# Side-chain changes in a nanobody against a plasmid-related protein

The target, a plasmid-related protein or one domain of it: MRKKDHKMALRYDALQDYCDDPARTGDVQVILYAHYWKGFALAVLDGTTEHPVMDDKGRPYRFRTVEMALAELANISYLSDRIIIDRRMWWP

The starting nanobody: QLQLVESGGGLVQAGGSLRLSCTASGSAIMMGWFRQGPGKEREFVAYISLIFEETYYADSVKGRFTISRDNAKNTLYLQMNSLKSEDTAVYYCAAYGTSGTTKPVWGKGTRVTVSS

Predicted complex (target, then binder):
Amino acid sequence: MRKKDHKMALRYDALQDYCDDPARTGDVQVILYAHYWKGFALAVLDGTTEHPVMDDKGRPYRFRTVEMALAELANISYLSDRIIIDRRMWWP
Amino acid sequence: QLQLVESGGGLVQAGGSLRLSCTASGSAIMMGWFRQGPGKEREFVAYISLIFEETYYADSVKGRFTISRDNAKNTLYLQMNSLKSEDTAVYYCAAYGTSGTTKPVWGKGTRVTVSS
């Protein structure tokens, strides 16, 4: 899962450029992965390809709350208005 | 059909170590360990998020247990060190499969008994 995972991962600071790429078609779907005390880790789904989104230190890009995610992601064009919250690994 | 088989349970003295294994017979996207002690509800122990390649631990096992995965064998491990009597439980592997299923698949469990 080493070099292949780097090719699939996106840095948050490159997400706008990824979404704006004229070679892409359609909106990018947001997935927020809920983790009990870690908030919501960001991934984006483009067609069938899912990209984890990372911060500048290579860690999953996270929001503490859904409201913070909505506010911050509102600045990125071409994200779908529908957001998936995946809670399958939310374990207290 | 995703199926999970745990192994590696047994009797061990307090302070000892044990390694559990869980082999999946299909594709899984998230895998973890849970346990149920006598007279208790099932509780979370540890899991791996495959997309973020991150591990998560319950507070009660942090620093003593290590979760890991061998991707080639589709096998999840739980290394349990510095075992305590309160770690006595049936340990269950759980995973989410790939094909649109939203509920986890559970193994049958493997028993760990920690004696004083």
């Amino acid at each position: 899962m080493r070099k292949k995972d780097h090719k699939m991962a996106l840095r948050y600071d490159a997400l706008q450029d990824y979404c704006d790429d004229p070679a892409r078609t359609g909106d990018v779907q947001v997935i927020l992965y809920a983790h009990y005390w870690k908030g919501f880790a960001l991934a984006v789904l483009d067609g069938t390809t899912e990209h984890p989104v990372m911060d500048d230190k290579g860690r999953p890009y996270r929001f503490r709350t859904v409201e913070m995610a909505l506010a911050e992601l509102a600045n990125i064009s071409y994200l779908s208005d529908r957001i998936i919250i995946d809670r399958r690994m939310w374990w207290p | 059909q995703l199926q999970l088989v745990e192994s590696g349970g047994g009797l061990v003295q307090a302070g000892g170590s044990l390694r559990l294994s869980c082999t999946a017979s299909g594709s899984a996207i998230m895998m973890g360990w849970f346990r149920q002690g006598p007279g208790k509800e099932r509780e979370f122990v540890a899991y791996i998020s495959l997309i973020f390649e991150e591990t998560y631990y319950a507070d009660s096992v942090k620093g003593r247990f290590t979760i890991s995965r061998d991707n080639a064998k589709n096998t999840l491990y739980l290394q349990m060190n510095s075992l305590k009597s309160e770690d006595t439980a049936v340990y269950y592997c759980a995973a989410y499969g790939t094909s649109g299923t939203t509920k986890p698949v559970w193994g049958k469990g493997t028993r760990v008994t920690v004696s004083s």

The site spans target strands bearing Tyr33, His35, Ala41, Leu42 and Pro52, and loops bearing Pro60, Arg62, Arg88, Met89 and Trp91. Numbering is sequential along each chain and follows no antibody scheme. All structures and verdicts here come from computation, and no affinity has been measured.

## E53Y

What happens when binder Glu53, near the like-charged target Asp5, becomes tyrosine?

Predicted affinity holds steady, and the starting design remains the running best. Tyr53 finds no lasting partner, and binder Ile51 loses target Glu50 and Pro52. Removing the repulsion seems to offer little.

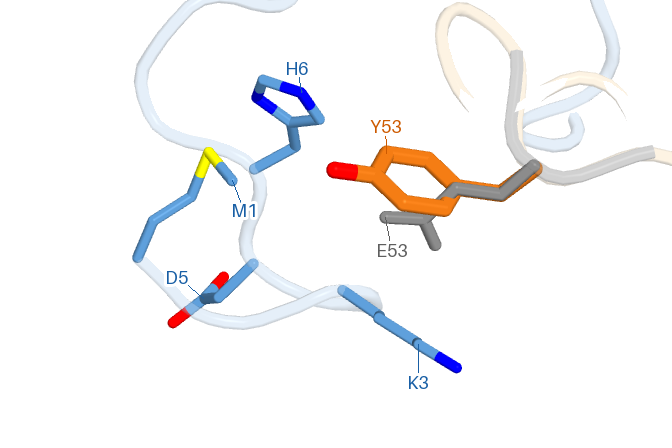
E53Y, with the old side chain gray, the new one orange, and target residues including Asp5 and His6 blue. Throughout, dashed lines are the polar contacts of just the one model drawn; the description keeps to bonds found in a majority of the models.

## M30E and Y96D

Binder Met30 rests on target Arg88 and Met89, and binder Tyr96 on that same arginine. What if both become acidic?

The modelled interface deteriorates sharply, leaving no reliable placement. Nearby positive charge apparently cannot compensate for lost packing, though either change could be responsible.

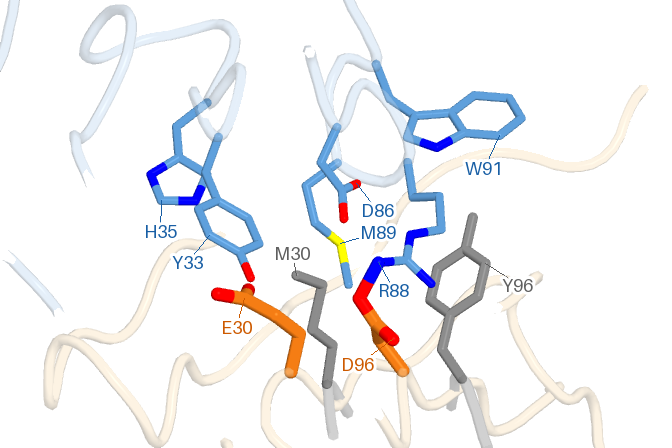
M30E and Y96D beside target Arg88, Met89 and Trp91.

## M30I and F52Y

How does isoleucine fare at binder Met30, with tyrosine replacing Phe52, which lies against target Tyr33, Ala41, Leu42, Pro52 and Pro60?

The variant is about level by the score and is set aside. Ile30 touches target Met89 and Trp91, while Tyr52 keeps much of the ring's packing and hydrogen-bonds to the target Leu42 backbone. Together, these conservative changes appear tolerated.

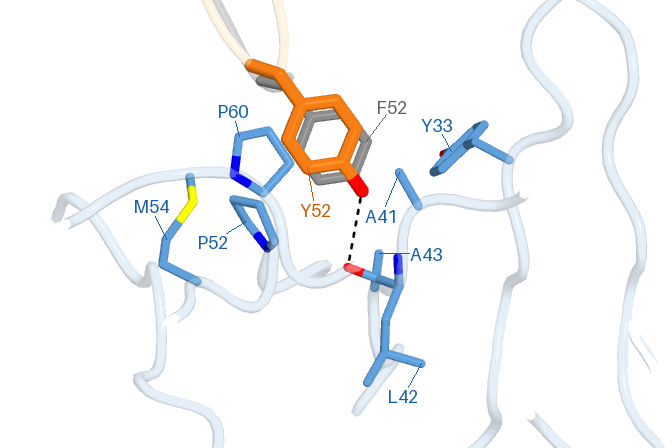
F52Y among target Tyr33, Leu42, Pro52 and Pro60.

## I51L and E53G

Binder Ile51 touches target Glu50 and Pro52. What if it becomes leucine while Glu53, near target Asp5, becomes glycine?

Predicted affinity hardly moves, so neither change is kept. The nanobody shifts, Leu51 adds target Tyr33, and Gly53 has no consistent contact.

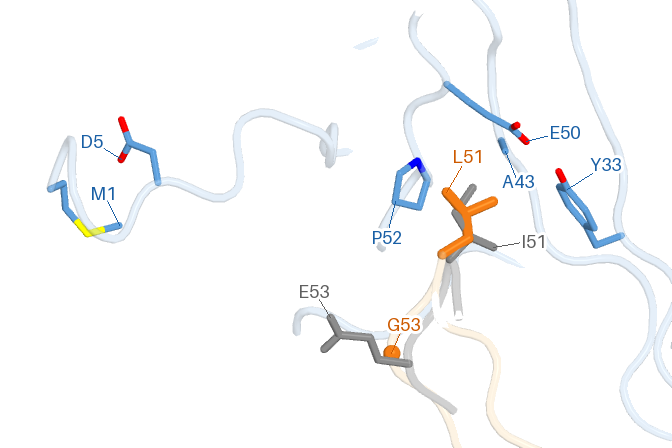
I51L and E53G with target Asp5, Tyr33, Glu50 and Pro52.

## M30H and E53V

What about histidine for binder Met30, beside target Arg88 and Met89, plus valine for binder Glu53?

This variant is less likely to bind, by the model, and its position is uncertain. Since other replacements at 53 seem tolerated, the polar histidine is the likelier cause, although it is not tested alone.

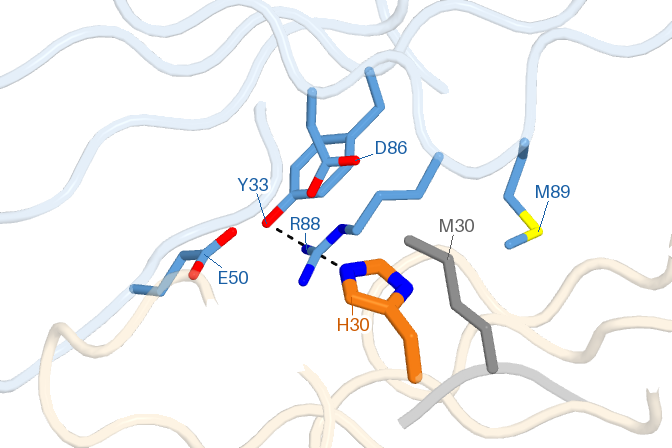
M30H near target Tyr33, Arg88 and Met89.

## I51F and E54R

Binder Glu54 lies against target Pro60 and forms a salt bridge with target Arg62. What follows if it becomes arginine while Ile51, on target Glu50 and Pro52, becomes phenylalanine?

Predicted affinity falls steeply, and no dependable complex emerges. Reversing the charge probably turns attraction into repulsion, and the larger ring may also contribute.

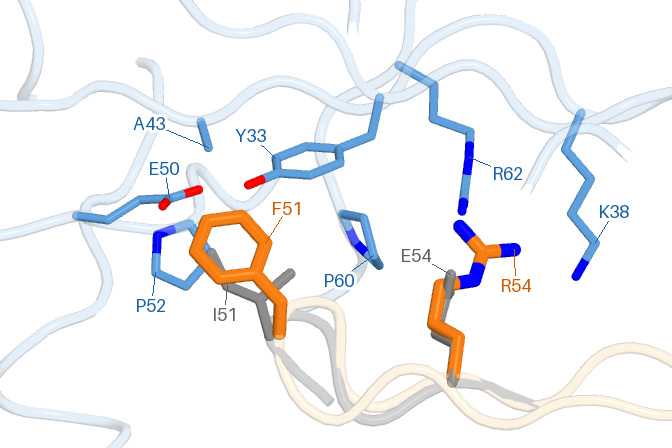
I51F and E54R overlaid on the earlier pose, with target Glu50, Pro52, Pro60 and Arg62.

## F52R and Y96F

Suppose binder Phe52, in the patch around target Tyr33 and Pro60, becomes arginine, and Tyr96, against target Arg88, loses its hydroxyl?

The result is far inferior by the score, with no trustworthy contacts to inspect. Placing a charge in a largely nonpolar patch is a plausible cost, but the two changes are not separated.

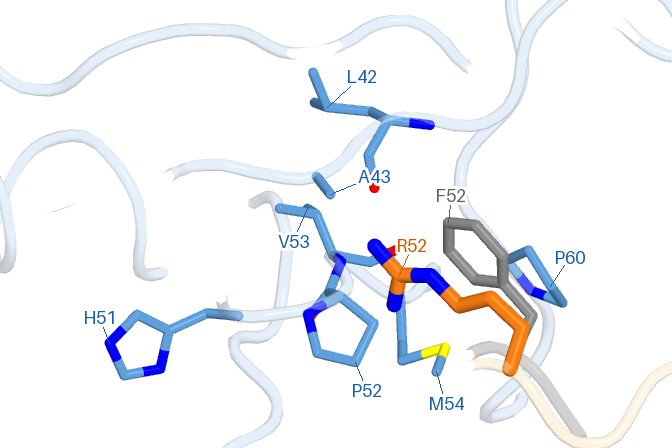
F52R overlaid on the earlier pose, with target Leu42, Pro52, Met54 and Pro60.

## E53K and Y96W

What comes of lysine at binder Glu53, near target Asp5, and tryptophan at binder Tyr96, next to target Arg88?

The pair is expected to reduce affinity, and the model cannot settle on an arrangement. The bulkier ring may fit poorly, though the lysine cannot be ruled out.

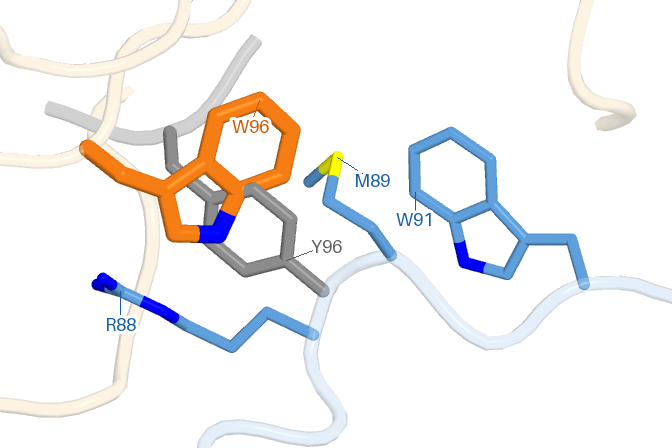
Y96W beside target Arg88, Met89 and Trp91.

## I51R

How does arginine alone do in place of binder Ile51, which touches target Glu50 and Pro52?

By the model, the nanobody is much less likely to bind and has no clear seat on the target. Despite the neighbouring acid, this position seems to need nonpolar packing.

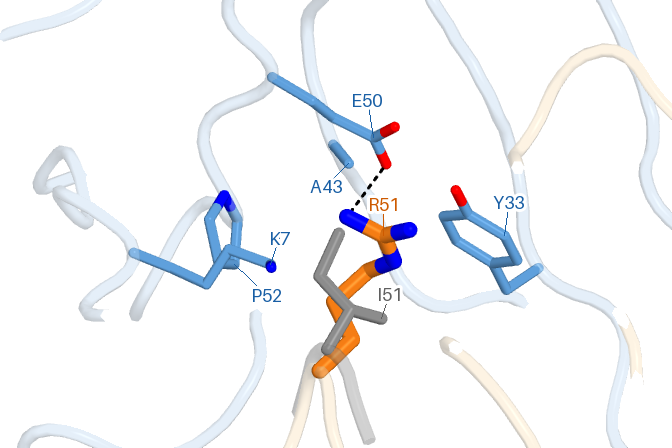
I51R near target Tyr33, Glu50 and Pro52.

## E54W

What if tryptophan replaces binder Glu54, the partner of target Pro60 and Arg62?

There is a large fall in predicted affinity, and the starting design is still the running best. The new geometry is unresolved, but tryptophan cannot form the salt bridge and may be too bulky.

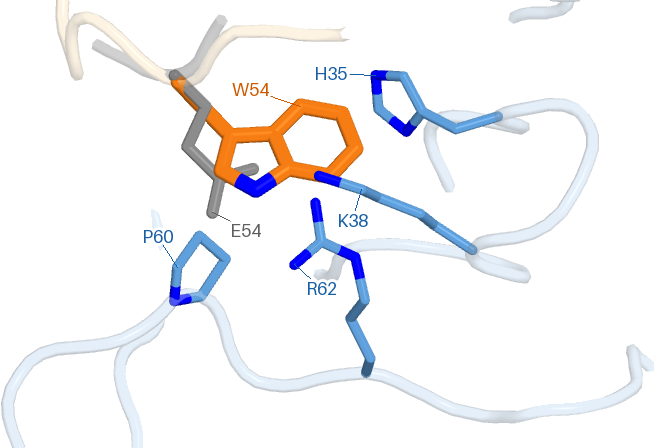
E54W overlaid on the earlier pose, with target Lys38, Pro60 and Arg62.

## I51L and P104R

Binder Ile51 meets target Glu50 and Pro52, whereas binder Pro104 has no regular partner. What do leucine and arginine do in their places?

The modelled interface improves, making this the running best. Leu51 adds target Tyr33 and Met89, and Arg104 lies against target Trp91, possibly through a cation–π interaction. Binder Met30 also reaches that tryptophan. The earlier tie involving I51L points toward Arg104, but neither change is isolated.

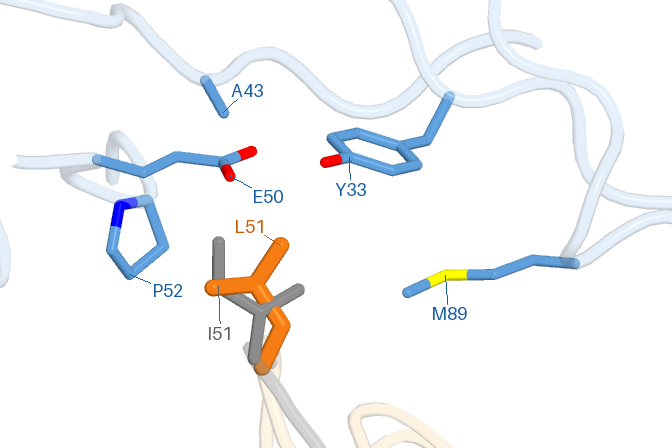
I51L among target Tyr33, Glu50, Pro52 and Met89.

## I29L and G100L

Binder Ile29 rests on target Arg88, which binder Gly100 only grazes. What if both become leucine?

Predicted affinity rises, and both changes carry forward. Leu29 meets target Tyr33 and Met89, while Leu100 brushes target Ile31, Leu45, Ile84, Asp86 and Arg88. Binder Thr102 gains a hydrogen bond to that arginine. Wider nonpolar coverage or the new bond could explain the gain.

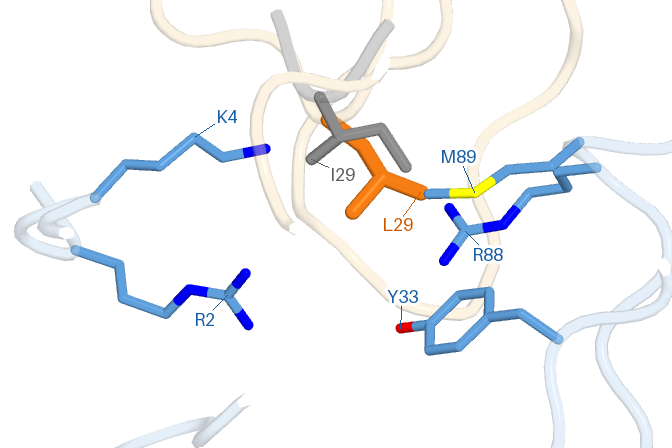
I29L beside target Tyr33, Arg88 and Met89.

## T102S

Binder Thr102 hydrogen-bonds to target Arg88. What is the effect of trimming it to serine?

The variant is superior by the score and becomes the running best. The bond persists, and binder Leu29, Phe44 and Glu53 gain contacts with target Arg88, Trp37 and Met1, respectively. The local contact alone does not explain the result.

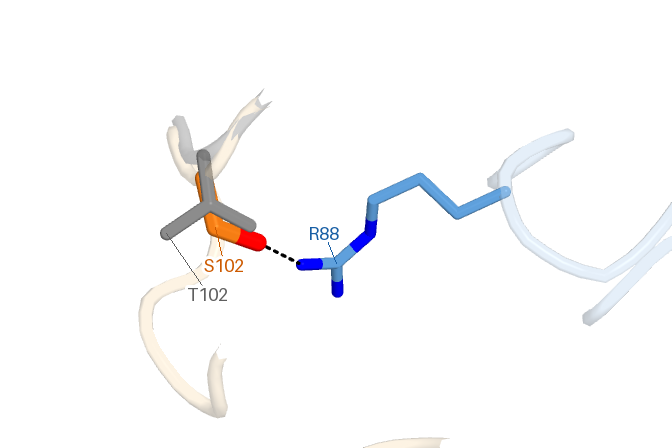
T102S with target Arg88.

## M30D

How does aspartate fare at binder Met30, now against target Met89 and Trp91?

It is expected to reduce affinity and is dropped. Asp30 retains only target Met89, the nanobody shifts, and binder Leu29 loses its packing, although some contacts form elsewhere. A short, charged side chain probably suits this nonpolar surface poorly.

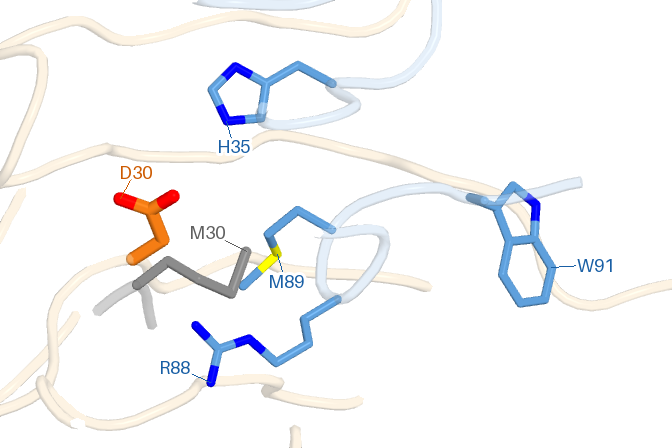
M30D near target Arg88, Met89 and Trp91.

## G32M and F52W

Binder Gly32 just reaches target Trp91, and binder Phe52 sits among target Tyr33, His35, Pro60 and their neighbours. What if they grow to methionine and tryptophan?

The modelled interface deteriorates greatly, with no convincing docked structure. Crowding at either position is a reasonable guess.

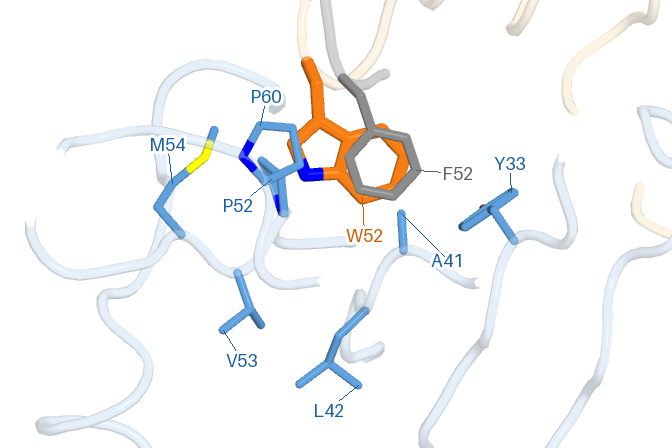
F52W among target Tyr33, Ala41, Pro52 and Pro60.

## E54D and R104Y

What happens when binder Glu54, on target Pro60 and Arg62, shortens to aspartate, and Arg104, on target Trp91, becomes tyrosine?

Predicted affinity falls a long way. Asp54 keeps the salt bridge but loses the proline. Tyr104 leaves the tryptophan for target Arg88 and Met89, hydrogen-bonding to the former's backbone, and binder Leu29 and Met30 lose contacts. Lost packing around either change may be responsible.

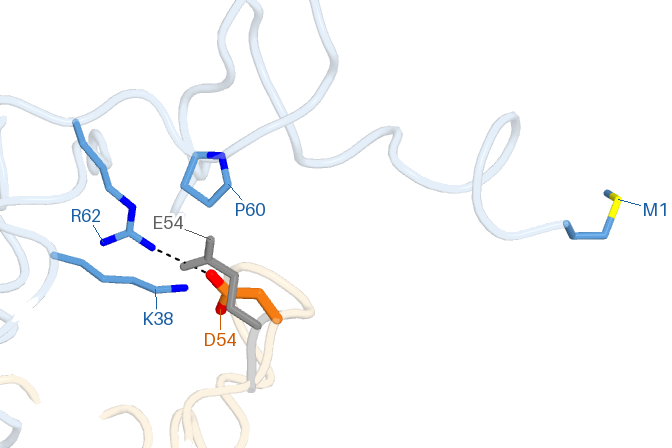
E54D with target Lys38, Pro60 and Arg62.

## F52I and Y56R

Binder Tyr56 touches target His35, Trp37 and Lys38 and hydrogen-bonds to target Arg62. What if it becomes arginine while Phe52, in the target Tyr33 patch, becomes isoleucine?

Binding is far less likely, by the model, and the placement is unreliable. Losing two aromatic rings and adding positive charge beside basic target residues could each be costly.

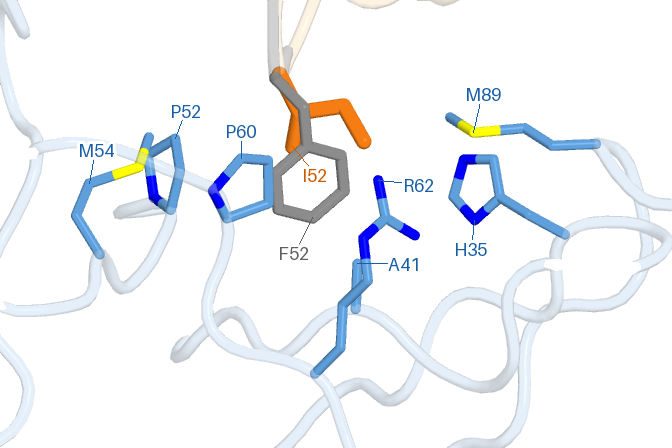
F52I near target His35, Ala41, Pro52 and Pro60.

## L29I and M30V

Binder Leu29 touches target Tyr33, Arg88 and Met89, and binder Met30 touches target Met89 and Trp91. How do isoleucine and valine compare?

Together they are expected to enhance affinity, and both are kept. Ile29 gives up target Tyr33, while Val30 retains both partners. The contacts do not explain the gain, though β-branched side chains might steady the loop.

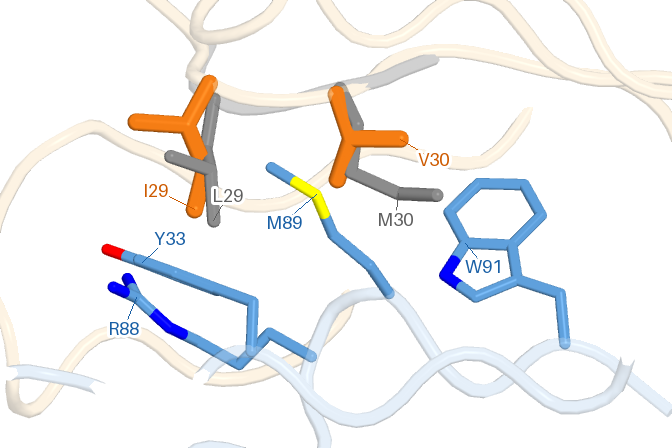
L29I and M30V with target Tyr33, Arg88, Met89 and Trp91.

## What this target wants

The best design overall carries M30V, I51L, G100L, T102S and P104R, with position 29 back at isoleucine. It is far superior to the start by the score, and its interface is confidently predicted.

Its sequence: QLQLVESGGGLVQAGGSLRLSCTASGSAIVMGWFRQGPGKEREFVAYISLLFEETYYADSVKGRFTISRDNAKNTLYLQMNSLKSEDTAVYYCAAYGTSLTSKRVWGKGTRVTVSS

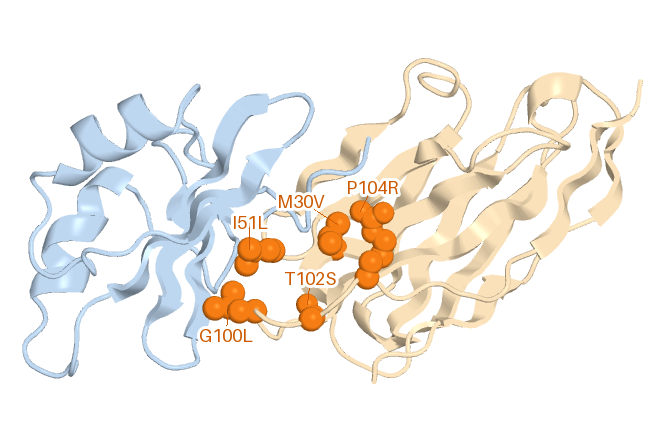
The final complex, with the target pale blue, the binder pale orange, and side chains that differ from the start as orange spheres.

The predictions favor covering target Met89 and Trp91 with aliphatic side chains at binder positions 29 and 30, supported by binder Phe34, Phe44, Tyr47 and Tyr96. Around target Tyr33 and Pro52, they favor leucine or isoleucine at binder 51 and phenylalanine at 52, where tyrosine also seems tolerated.

The preferred polar contacts join binder Glu54 and Tyr56 to target Arg62, and binder Ser102 to target Arg88. Binder Leu100 on target Ile31 and binder Arg104 on target Trp91 belong to favored pairs, so their separate worth is uncertain.

Single changes argue against aspartate at binder 30, arginine at 51 and tryptophan at 54. Paired changes suggest, less firmly, avoiding other replacements of Glu54, extra bulk at 32 or 52, and loss of the rings at 52, 56 and 96. In these models, a nearby opposite charge is a poor reason to give up nonpolar packing.